# Designing a minibinder against an acyl carrier protein

How does a helix grip a surface where greasy side chains lie among carboxylates? It must cover the nonpolar patch without leaving the neighboring charges stripped of water and short of partners. The target here is an acyl carrier protein from an unclassified Sphingomonas, and the binder has 77 residues. All structures and outcomes below are computed predictions, not laboratory measurements.

Target sequence: MIARQWLEESTVSILGCDPAKVTDSAELERDLGADSLDFLEIFMTAEDHFKIEIADDELTSVKSFGQAVALIESKVAPE

Starting binder: SNESPEELLEEFLRFARENMSKYEGVEELIERLRRARSPEEGHALIKEFVERVGMPLPDEIRLYGAFLKYVRRAAAQ

The two are predicted to dock like this:
């Protein structure tokens, strides 16, 4: 929940996209217009904020905002 | 830190060689990156390479990701 809200705001800020389009099924590249550098900025900013590490290979399987949230939550929630 | 910026750069260049060798020109990219004078120049070299070979998004993420992590670690020195 908290990670989702923060990630939504960060994604909107980085991409300059309409917040209403940031749904769980929205694909970051196809629907929100993210390129490779946008992907990296979104996740590196999240790494810094949440004090987590995300391998780049983990990012390559993320397509949707919901998948991005799930990945972040899996790193924050374990303990 | 125990790691020098030069050691961090070579770690990144080894990653690029090992993971991007299927693309033509990776050794030339590595040599130009070794001579780059700033993170901005390095980024531009990678951008040029990525565009020239038509790199798929997953490989772009891996290459840019490794480069940007190198830059952040080197700057923390």

The binder meets the target with its fourth helix. Binder I61, Y64 and L68 cover a patch formed by target L37, F39, L40, M44 and L59, while binder R62, K69 and R72 pair with nearby acids. Each step alters the parent, meaning the best design so far.

## Step 1: R62Y and K69I

R62Y with K69I is classed as reducing predicted affinity. In the parent, binder R62 pairs with target D57, and binder K69 with target D56. Neither new side chain can form a salt bridge, which may be why no reliable pose emerges.

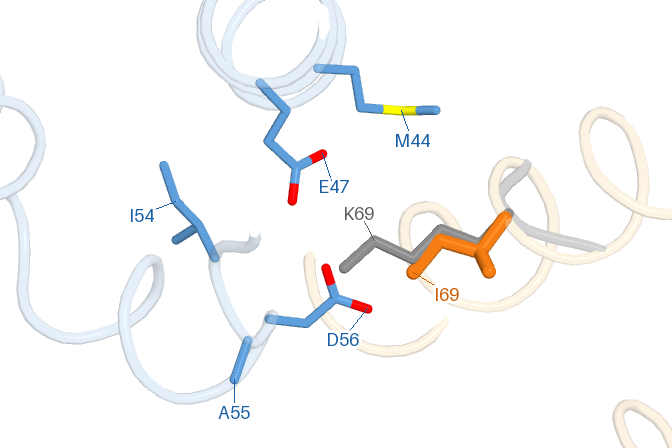
K69I overlaid on the parent's pose near target I54 and D56, with the old side chain gray, the new one orange and target residues blue. The close-ups each come from a single predicted structure, whose polar contacts are dashed; the text counts only contacts that most of the models share.

## Step 2: E60D and I61Q

Our model suggests that E60D with I61Q hinders recognition. Binder E60 hydrogen-bonds to target S36, and binder I61 rests against target S36, F39, L59 and T60. The variant's placement is uncertain, but aspartate shortens the reach and glutamine brings an amide to a largely nonpolar spot.

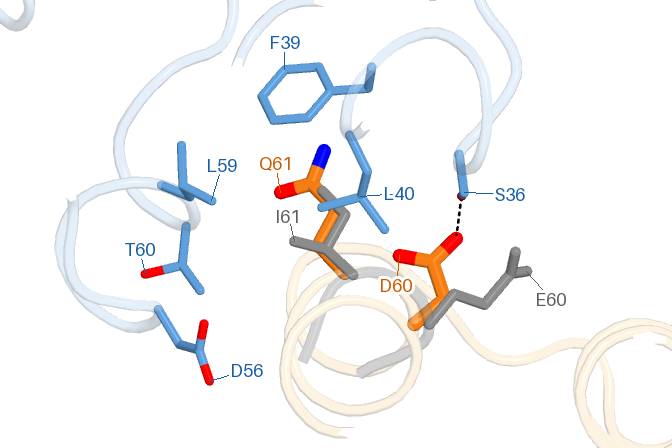
I61Q and E60D beside target S36, F39 and L59.

## Step 3: E60A and K69Q

The E60A, K69Q variant is predicted to bind less strongly than the parent. Alanine cannot keep the hydrogen bond to target S36, and glutamine has no charge to offer target D56. Without a dependable pose, either loss could be responsible.

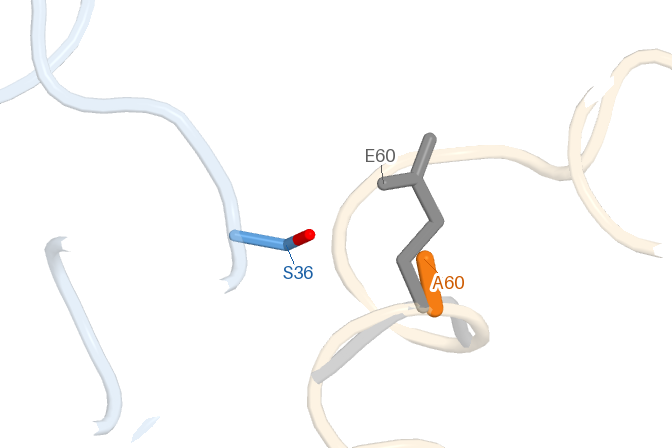
E60A overlaid on the parent's pose beside target S36.

## Step 4: R62M and K69M

R62M with K69M may make the binder less potent, by prediction, and leaves its docking unresolved. Methionine is long and flexible but cannot pair with target D57 or D56, so length alone seems a poor substitute for charge.

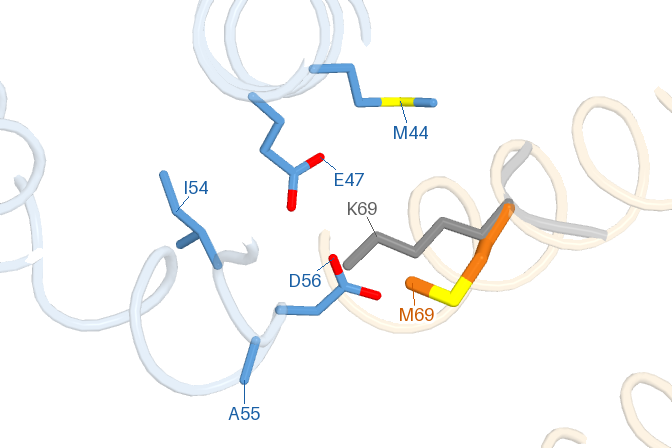
K69M overlaid on the parent's pose near target I54 and D56.

## Step 5: I61K and R62H

Under I61K and R62H, the interface is expected to stay about as strong. The binder adopts a different pose, in which K61 lies along target L40 and L59 and forms a salt bridge with target D56. Binder H62 gives up the bridge to target D57 and finds no lasting partner. Gains and losses may cancel, and the parent stays.

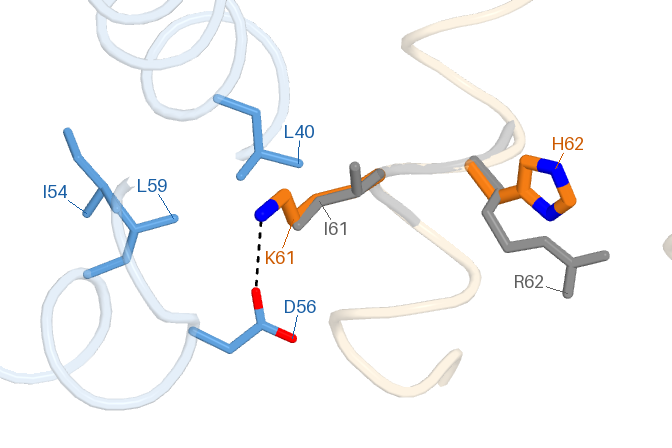
I61K and R62H near target L40, D56 and L59, with the old binder overlaid on the new pose.

## Step 6: H43Y, L57S and G65Y

H43Y, L57S and G65Y together are classed as roughly neutral for predicted affinity. Binder Y65 fills space that glycine left open, touching target L40, M44, D56 and L59 and hydrogen-bonding to target E47 and the I54 backbone. Binder S57 trades packing on target E29 and S36 for a hydrogen bond to E29, while position 43 still only grazes target L37.

Binder I61 shifts from target L59 and T60 to L40, which binder L68 leaves. Such losses may offset the tyrosine's contacts, and the parent is kept.

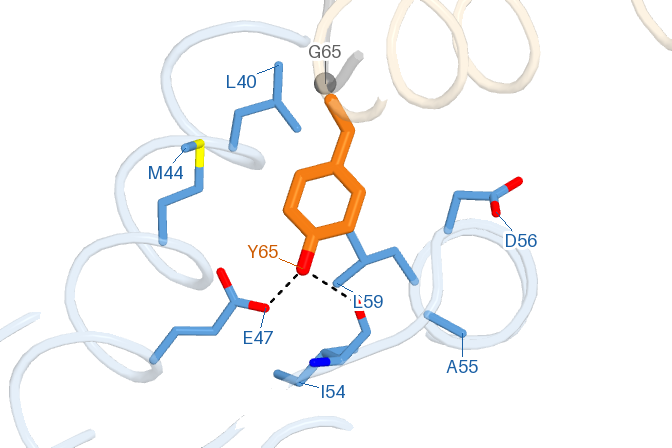
G65Y among target L40, M44, E47, I54 and D56.

## Step 7: Y64H, K69L and R72V

The model suggests that Y64H, K69L and R72V impair recognition, and it settles on no pose. Histidine offers less nonpolar surface to target L37 and L40. The other replacements remove the charges facing target D56, E47 and D48.

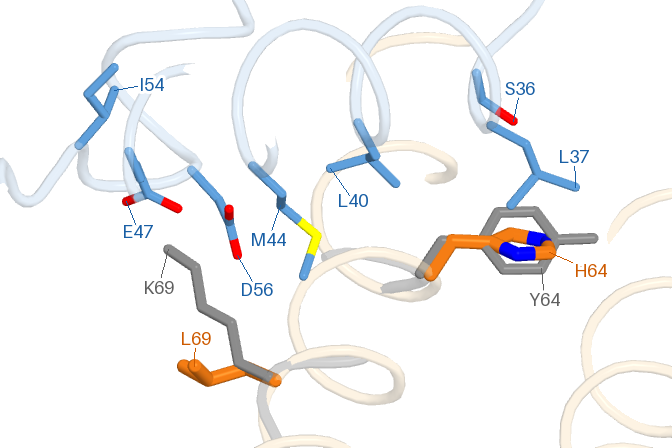
Y64H and K69L overlaid on the parent's pose near target L37, L40 and D56.

## Step 8: L57F and R62L

The L57F, R62L variant is predicted to engage the target more strongly than the parent. Binder F57 keeps the leucine's contacts with target E29 and S36 and extends to D35 and F39, plausibly because a flat ring covers more surface. Binder L62 packs against target D56, so the bridge to target D57 is evidently dispensable here. Binder I61 also moves from target L59 to L40. Both replacements carry forward.

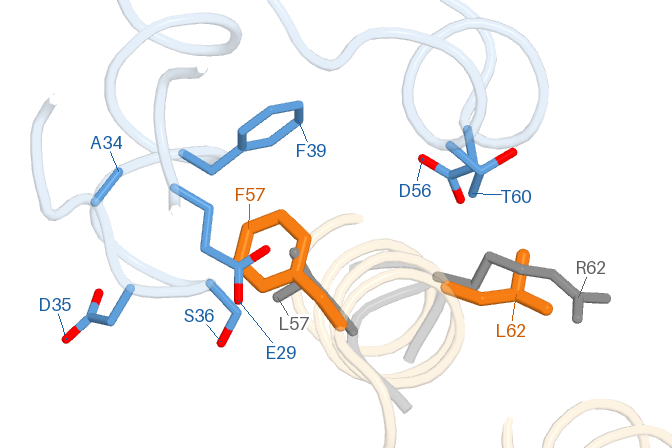
L57F and R62L with target E29, D35, S36, F39 and D56.

## Step 9: F57K, Y64R and K69D

F57K, Y64R and K69D may render the binder far less potent, the model predicts. No trustworthy pose results. Charges replace the binder's rings at target F39 and L37. Binder K69, which now bonds to the target's I54 backbone as well as D56, becomes an acid that would probably repel D56.

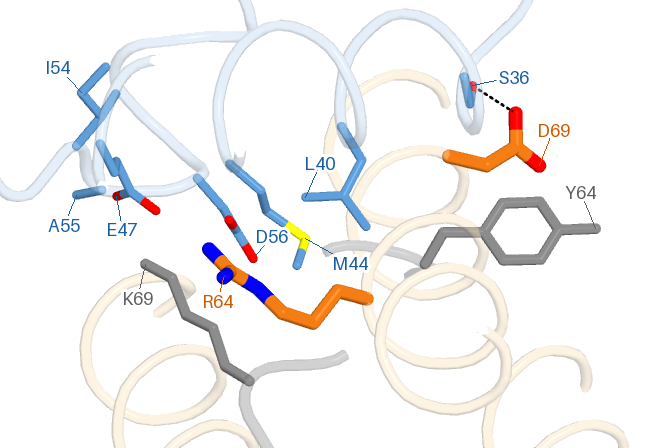
Y64R and K69D near target L40, I54 and D56.

## Step 10: F57A and R72H

Under F57A and R72H, the modelled interface becomes much weaker and its geometry uncertain. Alanine cannot span the target surface from E29 to F39. Histidine, short and mostly neutral, is unlikely to match binder R72, which lies across target M44 and pairs with target D48.

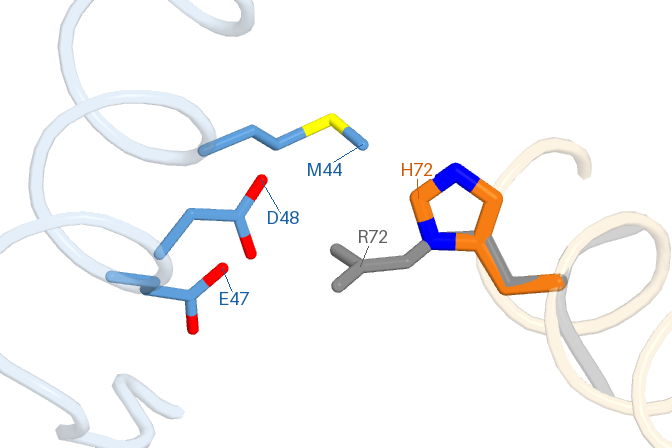
R72H overlaid on the parent's pose near target M44, E47 and D48.

## Step 11: P58D and I61V

P58D with I61V is classed as strongly enhancing predicted affinity. Where proline only brushed target T60, binder D58 forms a salt bridge with target K63, a positive charge on this acidic surface. The smaller V61 lets go of target T60 but retains S36, F39 and L40, and binder H43 loses its packing on target L37. The new bridge is a tempting explanation, although neither replacement is tested alone. This variant becomes the parent.

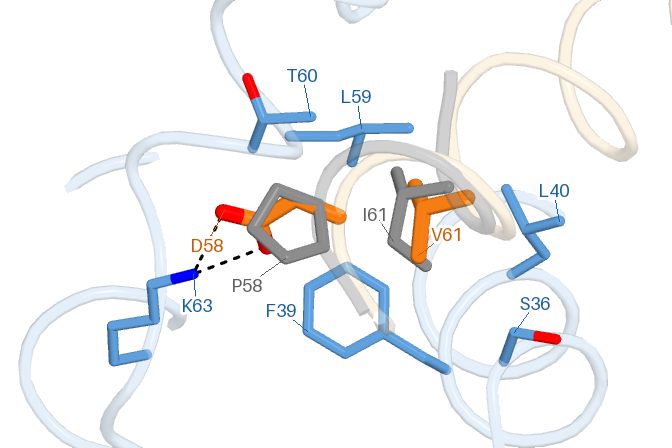
I61V and P58D with target F39, L40, T60 and K63.

## Step 12: F57Q, L62S and R72Y

Our model suggests that F57Q, L62S and R72Y severely hinder recognition. Polar groups replace the binder's packing against target F39, D56 and T60, and tyrosine cannot form the salt bridge to target D48. With no credible pose, these explanations remain inferences.

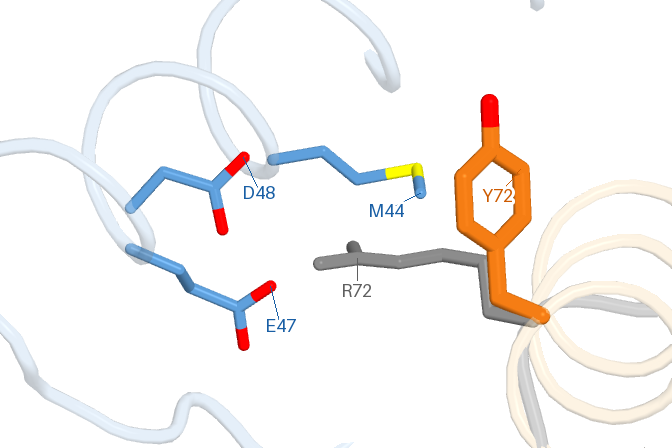
R72Y overlaid on the parent's pose near target M44 and D48.

## Step 13: F57W and L62M

The F57W, L62M variant is predicted to bind far less strongly than the parent. Binder W57 touches the same target residues as phenylalanine, but M62 no longer holds target D56 and T60. Binder V61 also loses target S36 and L40, although binder H43 regains target L37. The larger ring or the flexible methionine may unseat the helix.

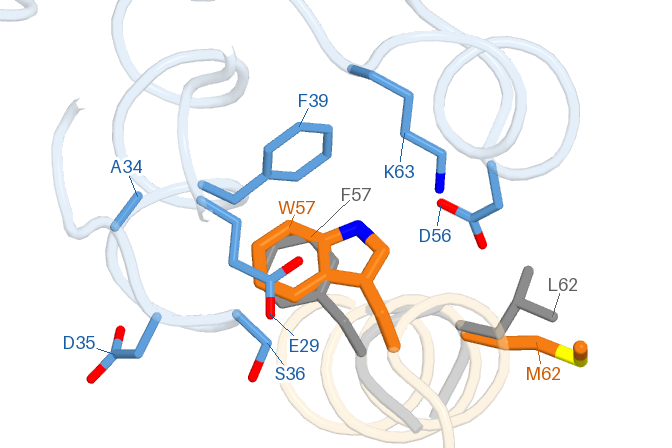
F57W and L62M near target D35, F39 and D56.

## Step 14: D58E and R72M

D58E with R72M may leave the binder less potent, according to the prediction. Binder E58 keeps its charge yet misses target K63, merely skimming T60. Binder M72 preserves packing on target M44 but loses the bridge to D48. Salt bridges appear to need suitable reach as well as charge.

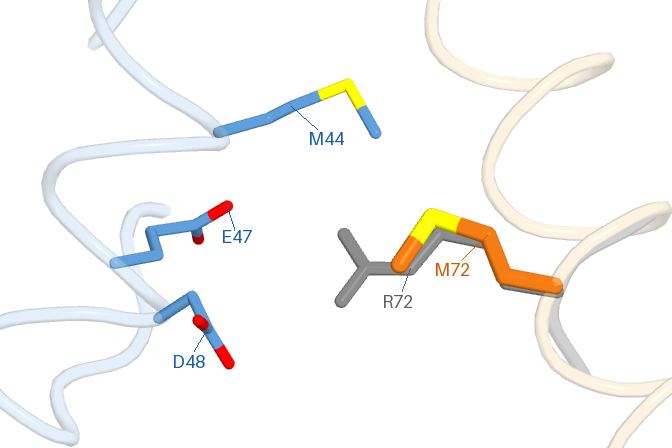
R72M beside target M44, E47 and D48.

## Step 15: F57H, V61T and K69N

Under F57H, V61T and K69N, the interface is expected to weaken sharply, with no clear pose. Histidine and threonine resemble their predecessors in shape but bring polar atoms toward target F39 and L40. Asparagine lacks the charge that pairs with target D56.

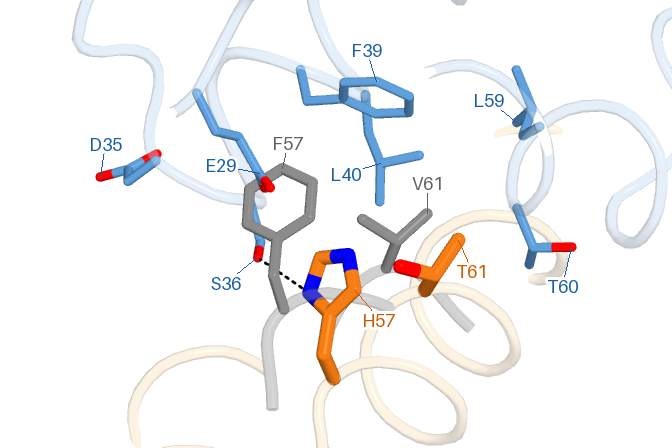
F57H and V61T near target S36, F39 and L40.

## Step 16: F57N and R72W

F57N with R72W is classed as greatly reducing predicted affinity, and the binder's position is unresolved. Asparagine probably covers less of target D35, S36 and F39 than the ring does. Tryptophan might pack on target M44 but offers target D48 no countercharge.

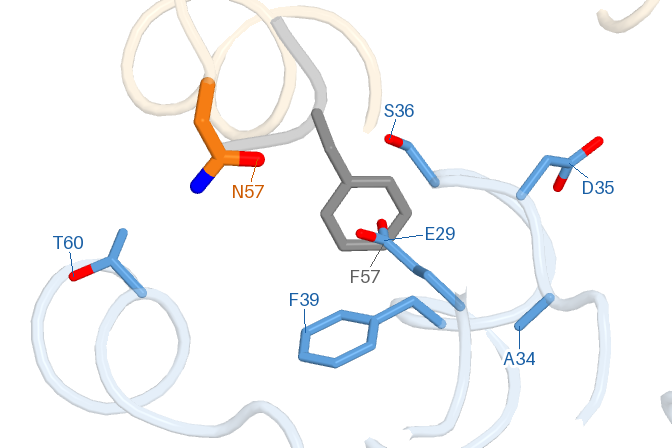
F57N near target E29, D35, S36 and F39.

## Step 17: D58S and K69I

The model suggests that D58S with K69I greatly impairs recognition. Binder S58 loses the bridge to target K63, and binder I69 keeps neither the bridge to target D56 nor the bond to the I54 backbone. Binder R72 also slips off target M44, consistent with a helix loosened at both ends.

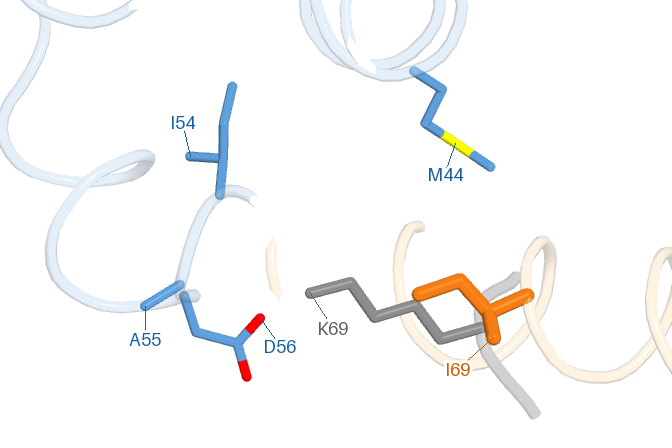
K69I near target M44, I54 and D56.

## Step 18: F57L, L68F and R72L

The F57L, L68F, R72L variant is predicted to engage the target much less strongly, and it has no convincing pose. Position 57 reverts to the leucine that earlier covered less surface. Binder F68 may crowd target M44, and binder L72 cannot pair with target D48.

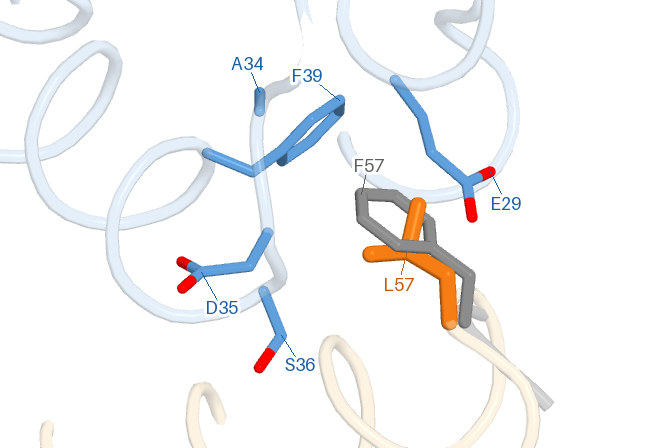
F57L near target E29, D35, S36 and F39.

## Step 19: E3M, H43L and E60Q

E3M, H43L and E60Q may render the binder more potent, by prediction. Binder position 3, in a loop, stays clear of the target, and L43 scarcely touches target L37, as before. Binder Q60 keeps the hydrogen bond to target S36, while binder Y64 regains target L40. These contacts explain little, though shedding negative charge may help against an acidic target. All three replacements are kept.

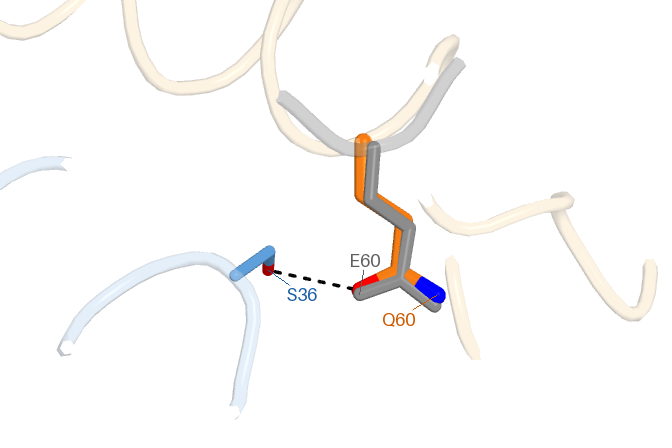
E60Q beside target S36.

## The resulting design

The best design overall carries E3M, H43L, L57F, P58D, E60Q, I61V and R62L. Its interface is modelled with confidence, and its predicted binding is far better than the starting binder's.

Final binder: SNMSPEELLEEFLRFARENMSKYEGVEELIERLRRARSPEEGLALIKEFVERVGMPFDDQVLLYGAFLKYVRRAAAQ

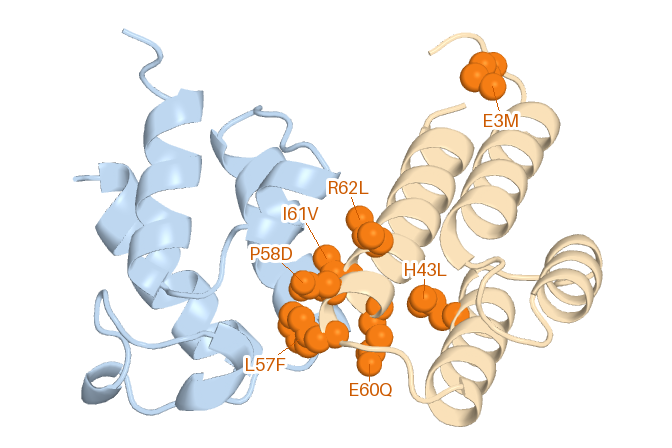
The final complex, with the target pale blue, the binder pale orange and side chains that differ from the start as orange spheres.

## What this target wants

The predictions favor a helix with a nonpolar center and matched charges at its ends. On the binder, that means phenylalanine at 57 over target D35 to F39, valine at 61 against target F39 and L40, and leucine at 62 against target D56 and T60. Binder Y64 and L68 extend the cover to target L37 and M44.

Around this core, they favor a short acid at 58 for target K63, a long hydrogen-bonding side chain at 60 for target S36, lysine at 69 for target D56 and the I54 backbone, and arginine at 72 for target M44 and D48.

They disfavor removing the positive charge at 69 or 72, exchanging F57 even for another ring, and lengthening or neutralizing D58. Because replacements always come in groups, these preferences describe recurring patterns rather than isolated effects.